Shaping a nanobody against a Bacillus cereus group protein

The target is a protein from the Bacillus cereus group, annotated as a group-specific protein, and the sequence used here may be a single domain of it.

Target sequence: MEIEALIVQPKEDVLICNLPCTLEVFEGVLGGNVSLMDLPYGYVLICKENKGKQINKVILKRNIEDTFIVVKKDGETGSVMGVKEEKDLLVDIFSKEHIVEEDFDVLVNVLC

The site combines a helical stretch (E24, V25, G28, V29) with strand residues (E2, I7, L15, C17, N18, L19, P20) and loop residues (Q9, E12, G31, K53, T67). It offers a largely hydrophobic surface interspersed with polar and charged groups. The binder is a nanobody of 112 residues, numbered sequentially along the chain rather than by an antibody scheme.

Starting design: EVQLVESGGGLVQAGGSLRLSCVASGIGASVDFMAWYRQPPGNERDWVATIIQDRTTYADSVKGRFTVSRDNAKNTLYLQMNSLEPEDTATYYCWDIITEIWGQGTLVTVSS

A model of the two together, with the target as the first chain:
């Protein structure tokens, strides 16, 4: 099963792509074991478990290093799922260098 | 189905260079979302590099020495390996992130 996800690389424009929704694929994209960080409105940041060498973004007061993936969790099952119509708004959010909780408020009109 | 065939491996002296190729074939084959892995003798398969469209990332151990490129007209992924060290000795595999298909591998031996 493929999901639509954001790939956010240091110093690169945000990329939207379809990926198989498997741990092995996420590990291959990121180059190692992965960890998850919860974001507002049920989004999840998938990043490398080991610290990287290049700061990418500051998200919710945390330095996020190297490439990361943005996906969503299904509120009922807790399973990872793709982003949907709001993907362009997510690109705008993750194009910023510093991302705070209020930056996600643009999603209210789409999600509600 | 997608098939991947690596080639270009062989014996090379330390300090030398080698270019590996990975040809993708079959319905839906592309080299847009690919990775290189290597398996040193008696060890686990290690990530080497990932390419997502035109964006590349590298393991720290090969950064600055290895370069991934692709030729979309030939559905071919390349790994240019420079300044080779005995520790680079391994079977090198290409992996299609989208189809999760592995190639058969090509052996690289770096002599001191």

All structures and binding outcomes here are computed predictions, and none comes from an assay. Each trial makes one swap in the binder and compares it with the current lead, which at first is the starting design.

Trial 1. R55L replaces a CDR2 arginine that rests against Q9 in a target loop. The binder with R55L is predicted to underperform the current lead by a wide margin. It has no reliable modelled pose, so no new contacts can be read from it. A branched hydrocarbon may be a poor substitute for a flexible, charged side chain beside this polar loop.

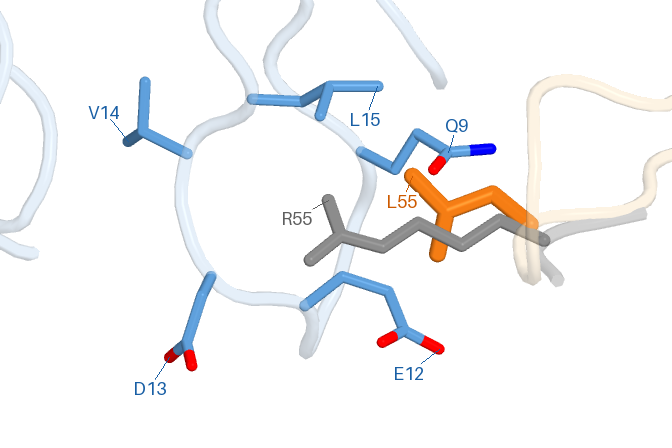
R55L laid onto the earlier design's pose near target Q9, E12 and L15, with the old side chain gray, the new one orange and target residues blue. Dashes in these pictures mark polar contacts in a single prediction; the text counts only contacts that most of the models share.

Trial 2. E100S shortens a CDR3 glutamate that hydrogen bonds to target T22 and lies against V25. Predicted binding under E100S is impaired. The serine only grazes target E24, so it seems to give up the glutamate's contacts without supplying anything useful in return.

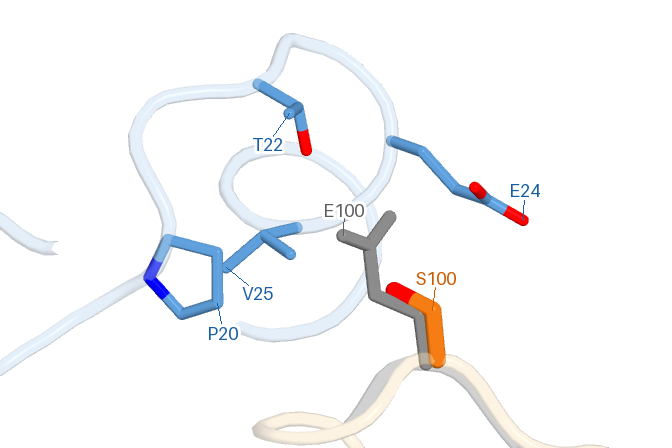
E100S with target P20, T22, E24 and V25.

Trial 3. E100F puts an aromatic ring in place of the same glutamate, the partner of target T22 and V25. Computed affinity decreases relative to the current lead. The variant cannot be placed on the target with confidence. The ring may be too bulky here, but there are no trustworthy contacts to confirm that.

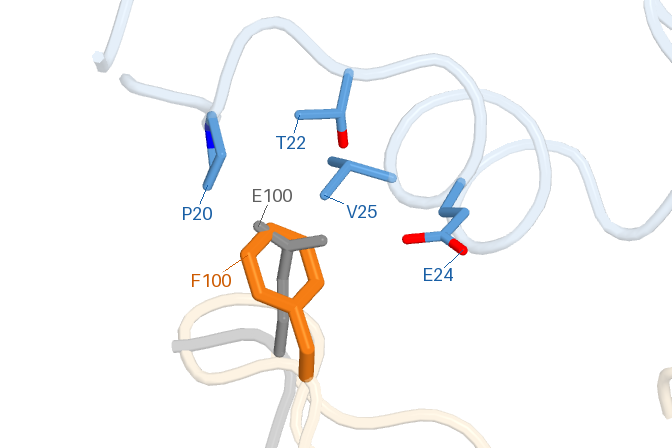
E100F beside target P20, T22, E24 and V25.

Trial 4. E100T exchanges that glutamate, with its hold on target T22 and V25, for a short, branched alcohol. The E100T variant is predicted to bind better, and it becomes the current lead. Threonine settles against target P20, and the T22 hydrogen bond proves dispensable. Since neither serine nor phenylalanine helps, the likely advantage is a compact side chain with a methyl group to offer the proline ring.

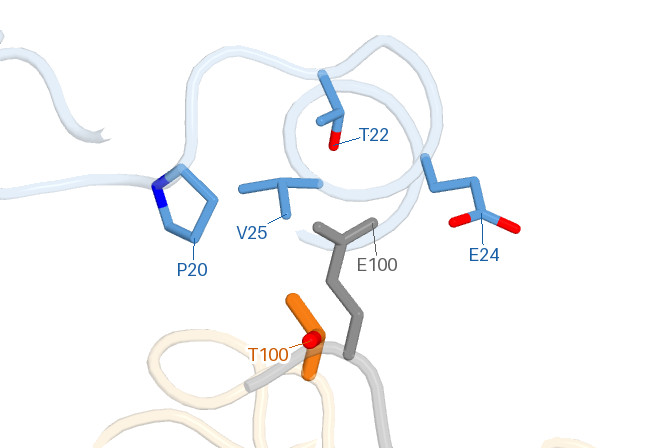
E100T among target P20, T22, E24 and V25.

Trial 5. I98N changes a CDR3 isoleucine that lightly brushes target E2 and the strand from C17 to P20. In the model, the variant engages the target far less strongly than the current lead does. Asparagine keeps only faint contact with E2, N18 and P20. Elsewhere, binder Q53, R55 and T100 lose their contacts with target L15, P10 and P20, respectively. Binder R55 gains a salt bridge to target E12 and a hydrogen bond to the D13 backbone, and binder W95 reaches target G28, but these gains do not compensate. The isoleucine may provide hydrophobic cover or support the shape of CDR3, despite its light contacts.

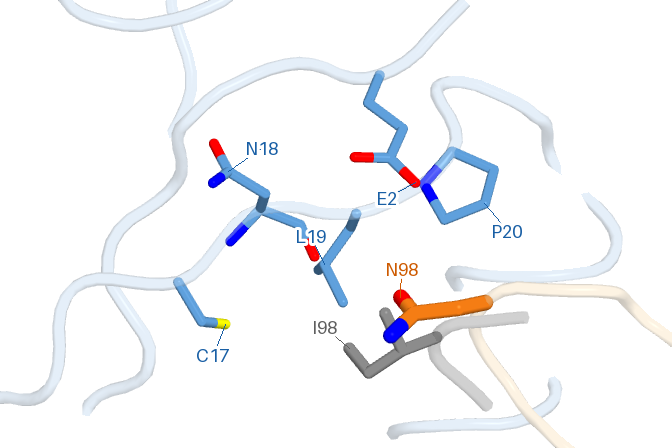
I98N with target E2, C17, N18, L19 and P20.

Trial 6. F33N replaces the CDR1 phenylalanine that sits against target C17. Relative to the current lead, F33N is expected to bind worse. Asparagine hardly reaches C17, binder T50 loses target V29, and binder R55 trades contact with target P10 for a hydrogen bond to the D13 backbone. A small amide probably cannot cover this nonpolar part of the strand as the ring does.

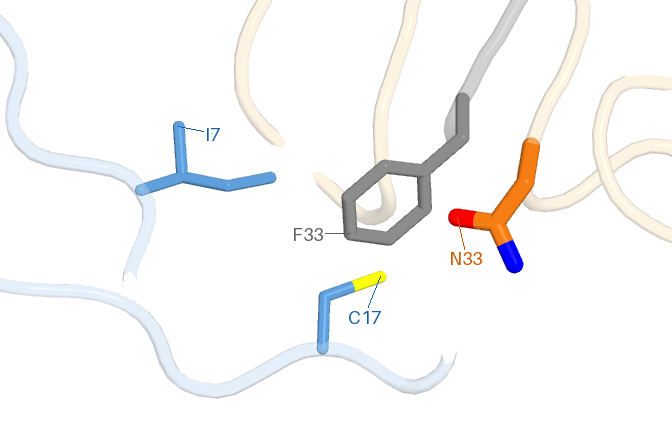
F33N near target I7 and C17.

Trial 7. T57K lengthens a CDR2 threonine that has no steady contact with the target. The binder with T57K is predicted to fall short of the current lead. The lysine lies along target L30, hydrogen bonds to its backbone and forms a salt bridge with D66, but it also comes close to the positive charge of target K48. Meanwhile, binder T50 loses target V29 and binder Q53 loses L15. The repulsion and the lost packing may together outweigh the new polar bonds.

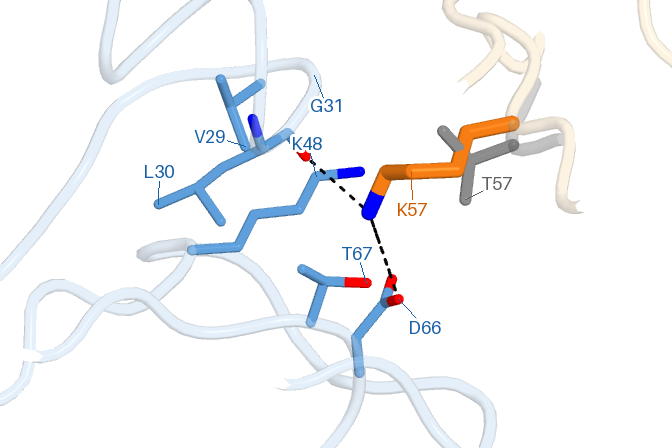
T57K with target L30, K48, D66 and neighbouring residues.

Trial 8. F33Y adds a hydroxyl to the ring that contacts target C17. Predicted binding under F33Y is severely impaired. Tyrosine keeps C17 and also reaches L19, while binder T100 loses target P20 and binder R55 loses P10. New contacts from binder R55 to the target D13 backbone and from binder W95 to target G28 do not rescue it. The hydroxyl may be costly to bury or may nudge the binder out of register. Taken with F33N, this suggests that the position prefers a wholly nonpolar ring.

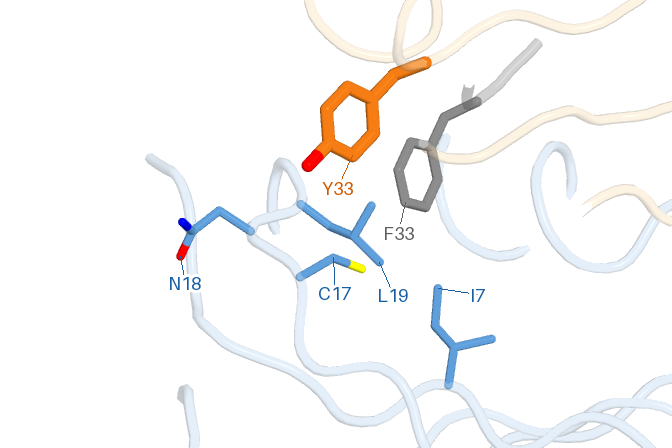
F33Y beside target I7, C17, N18 and L19.

Trial 9. R55G removes the arginine side chain, which in the current lead lies against target Q9 and P10 and hydrogen bonds to target Q54. Computed affinity increases, and this variant, carrying both E100T and R55G, becomes the current lead. Glycine only skims target Q9 and E12, but the backbone of binder I52 now hydrogen bonds to Q9. The gain comes even though binder D54 moves near the like charge of target E12. Glycine probably lets CDR2 bend or approach more closely. On that reading, arginine partly pays for its bulk with polar contacts, which leucine cannot do.

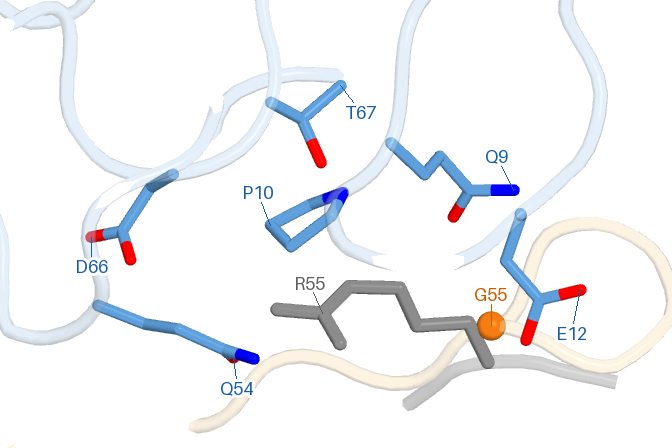
R55G with target Q9, P10, E12 and Q54.

Trial 10. T50S removes a methyl group from a CDR2 threonine that hydrogen bonds to the backbone of target G28 and nestles against V29. The T50S variant is predicted to bind the target worse. Serine preserves the hydrogen bond but loses the V29 contact, which suggests that the methyl makes a contribution of its own against the helix.

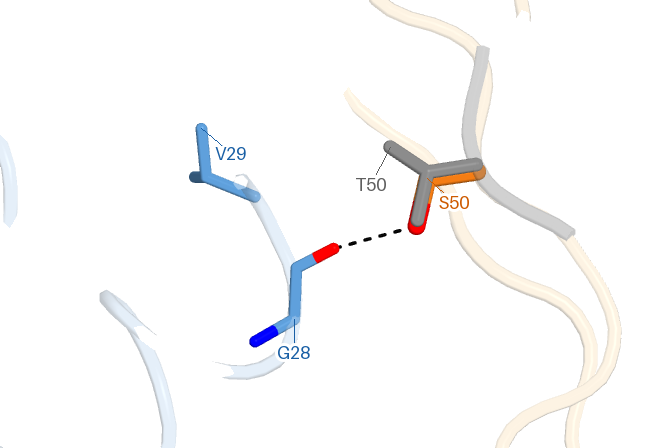
T50S next to target G28 and V29.

Trial 11. T56S makes the same chemical change at a CDR2 position with only a glancing contact to target Q9. The modelled variant engages the target about as strongly as the current lead, which stays in place. Serine has the same marginal contact with Q9. Unlike the methyl at position 50, this one apparently has little target surface to work against.

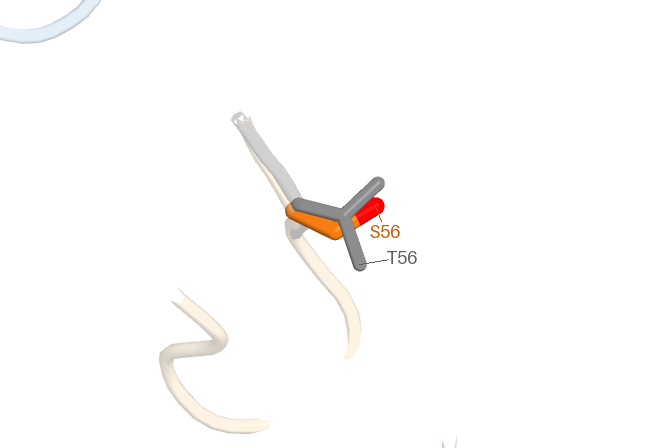
T56S, with no target residue close enough to be drawn.

Trial 12. T50F puts a large ring in place of the threonine that meets target G28 and V29. Relative to the current lead, T50F is expected to bind far worse. The binder adopts a different pose, with the phenylalanine against target L19 and P20. The ring cannot make the hydrogen bond to G28 and probably does not fit the space beside the helix, so its new contacts reflect a displaced binder.

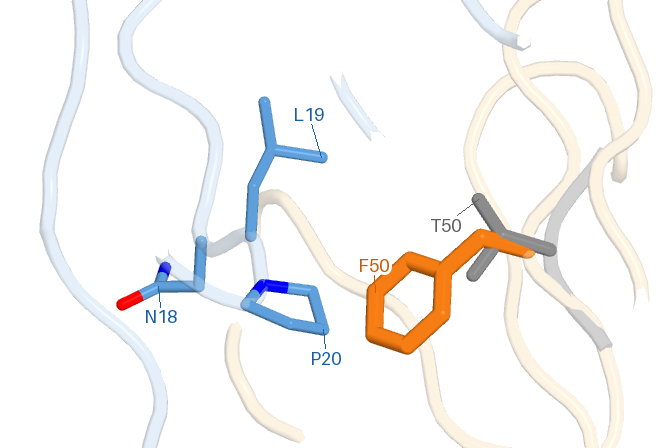
T50F with the old binder laid onto the new pose, showing target N18, L19 and P20.

Trial 13. T100F enlarges the CDR3 threonine, which in the current lead makes only light contact with target P20 and V25. The binder with T100F is predicted to underperform the current lead badly. The ring does rest on V25, but binder W95 loses target E24 and picks up G28, and the salt bridge from binder D60 to target K53 disappears. Binder D54 also moves away from target E12, which is evidently too little relief. As with E100F, bulk seems to be the problem, here apparently shifting contacts well beyond CDR3.

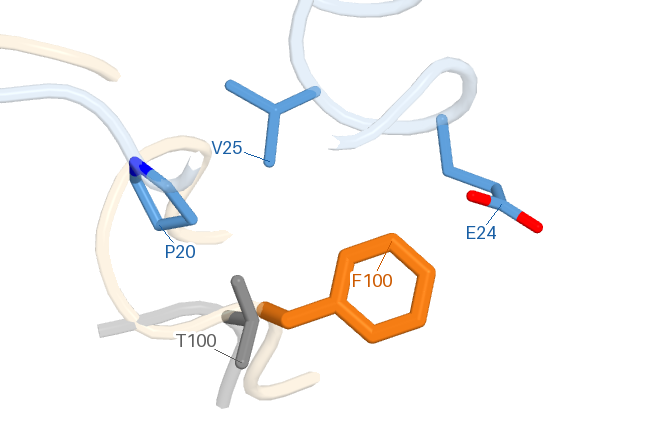
T100F with target P20, E24 and V25.

Trial 14. I97V trims the CDR3 isoleucine that leans on target V29. Predicted binding under I97V is essentially preserved, and the current lead is kept. Valine makes only light contacts with target P20, V25 and V29. It remains branched and hydrophobic, which may be enough here even with looser packing.

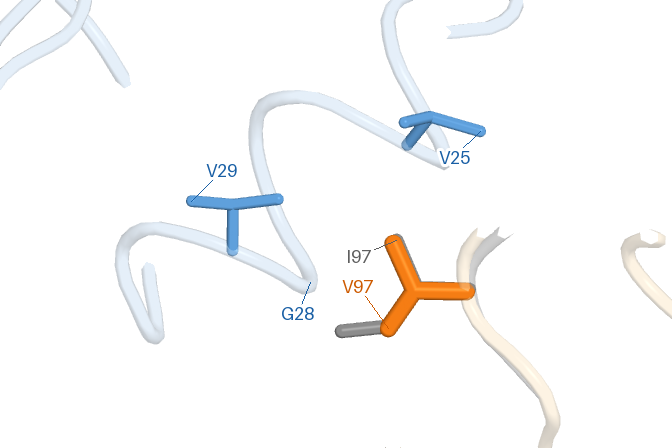
I97V near target V25, G28 and V29.

Trial 15. I52T changes the CDR2 isoleucine that contacts target I7, Q9 and V29 and hydrogen bonds to Q9 through its backbone. Computed affinity drops sharply relative to the current lead. No dependable pose emerges, so any explanation rests on the old contacts. Isoleucine spans the hydrophobic surface between the target's strand and helix, and threonine is probably too short and polar to do the same.

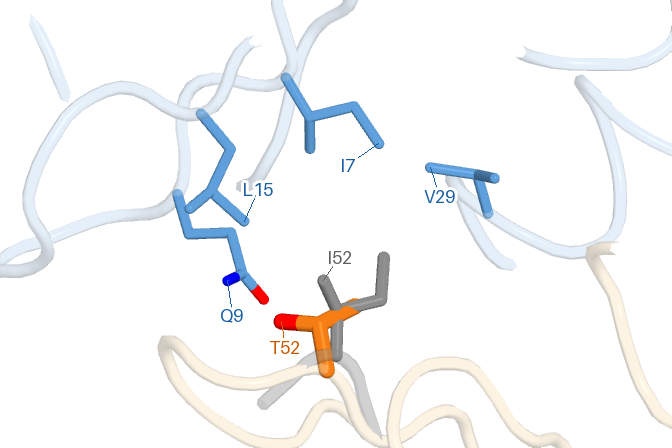
I52T laid onto the earlier design's pose, with target I7, Q9, L15 and V29.

Trial 16. G55S adds a small side chain to the glycine that skims target Q9 and E12. The G55S variant is predicted to bind far worse. Serine hydrogen bonds to Q9 and presses against E12, and binder D54 is no longer near that glutamate, but the backbone hydrogen bond from binder I52 to Q9 is lost. Smallness alone is therefore not enough. The loop probably depends on the backbone freedom or close approach that glycine allows.

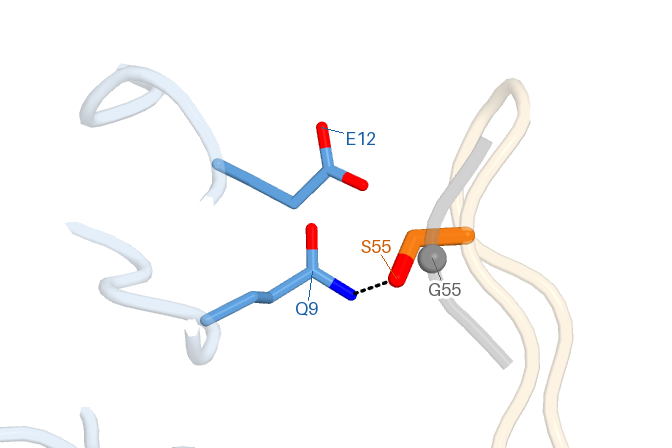
G55S beside target Q9 and E12.

Trial 17. W95K replaces the tryptophan at the base of CDR3, which lies across target E24 and V25. The modelled variant engages the target about as strongly as the current lead, so the swap is not carried forward. Lysine forms a salt bridge with E24, and binder F33, I97 and I98 gain packing against target I7, G28 and P20, respectively. Binder I52 loses target I7, the salt bridge from binder D60 to target K53 breaks, and binder D54 leaves the vicinity of target E12. These changes seem to balance, with charge pairing standing in for aromatic packing.

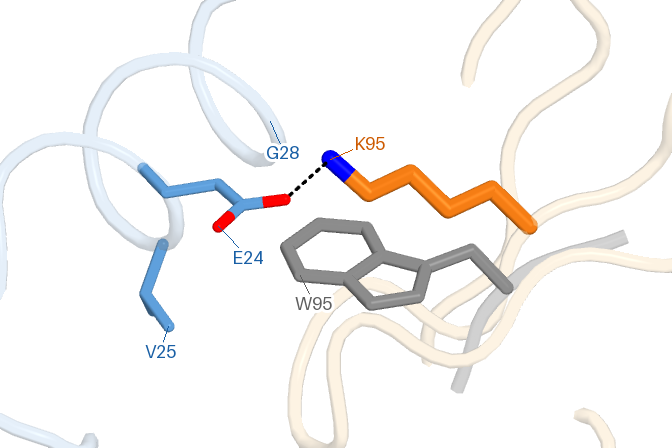
W95K with target E24, V25 and G28.

Trial 18. T100S takes the methyl from the threonine that brushes target P20 and V25. Relative to the current lead, T100S is expected to bind worse. Serine brushes the same residues, so the contacts do not explain the loss. The result does agree with E100S, and the threonine's branch may help by filling a little space or steadying CDR3.

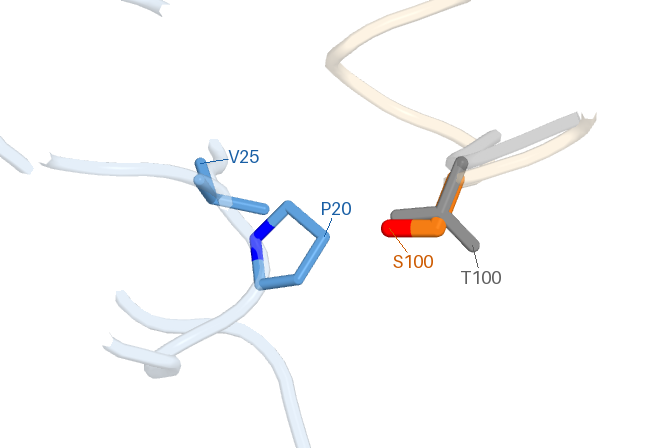
T100S near target P20 and V25.

The best design overall is the one from trial 9, which carries E100T and R55G and is predicted to bind far better than the starting design. Its interface is modelled with confidence.

Final design: EVQLVESGGGLVQAGGSLRLSCVASGIGASVDFMAWYRQPPGNERDWVATIIQDGTTYADSVKGRFTVSRDNAKNTLYLQMNSLEPEDTATYYCWDIITTIWGQGTLVTVSS

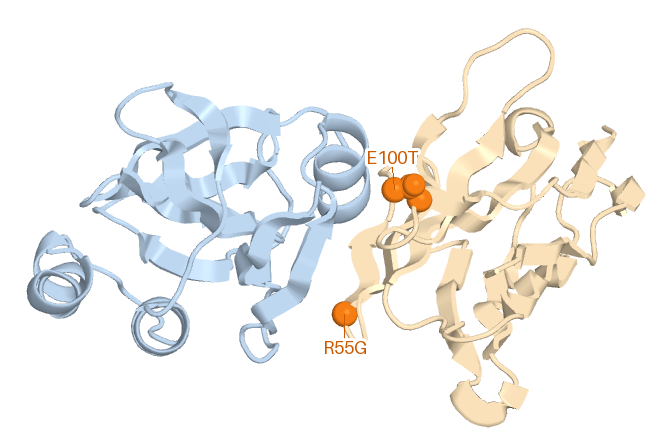
The whole final complex, with the target pale blue, the binder pale orange and the side chains that differ from the start as orange spheres.

For this target, the predictions favor closely fitted hydrophobic side chains across the strand and helix. On the binder, that means isoleucine at 52 against target I7 and V29, phenylalanine at 33 against C17, and isoleucine at 98 beside the strand. Position 50 is best served by threonine, whose hydroxyl meets the target G28 backbone while its methyl meets V29. Among the residues tried, position 55 favors glycine, which accompanies the backbone hydrogen bond from binder I52 to target Q9, and position 100 favors threonine.

There is more latitude at binder 56, which accepts serine, at 97, which accepts valine, and at 95, where either tryptophan or lysine can face target E24. Binder W47 against target G31, Q53 against L15 and the salt bridge from D60 to K53 complete the modelled interface, though none of these positions is varied. Nor is binder D54, which remains close to the like-charged target E12.

The predictions argue against polar replacements at binder 33, 52 and 98, against either bulky rings or serine at 50 and 100, against leucine or serine at 55, and against lysine at 57. Several of these swaps make an attractive new contact while contacts elsewhere are lost, so a new hydrogen bond or salt bridge is best judged by what happens to the rest of the interface.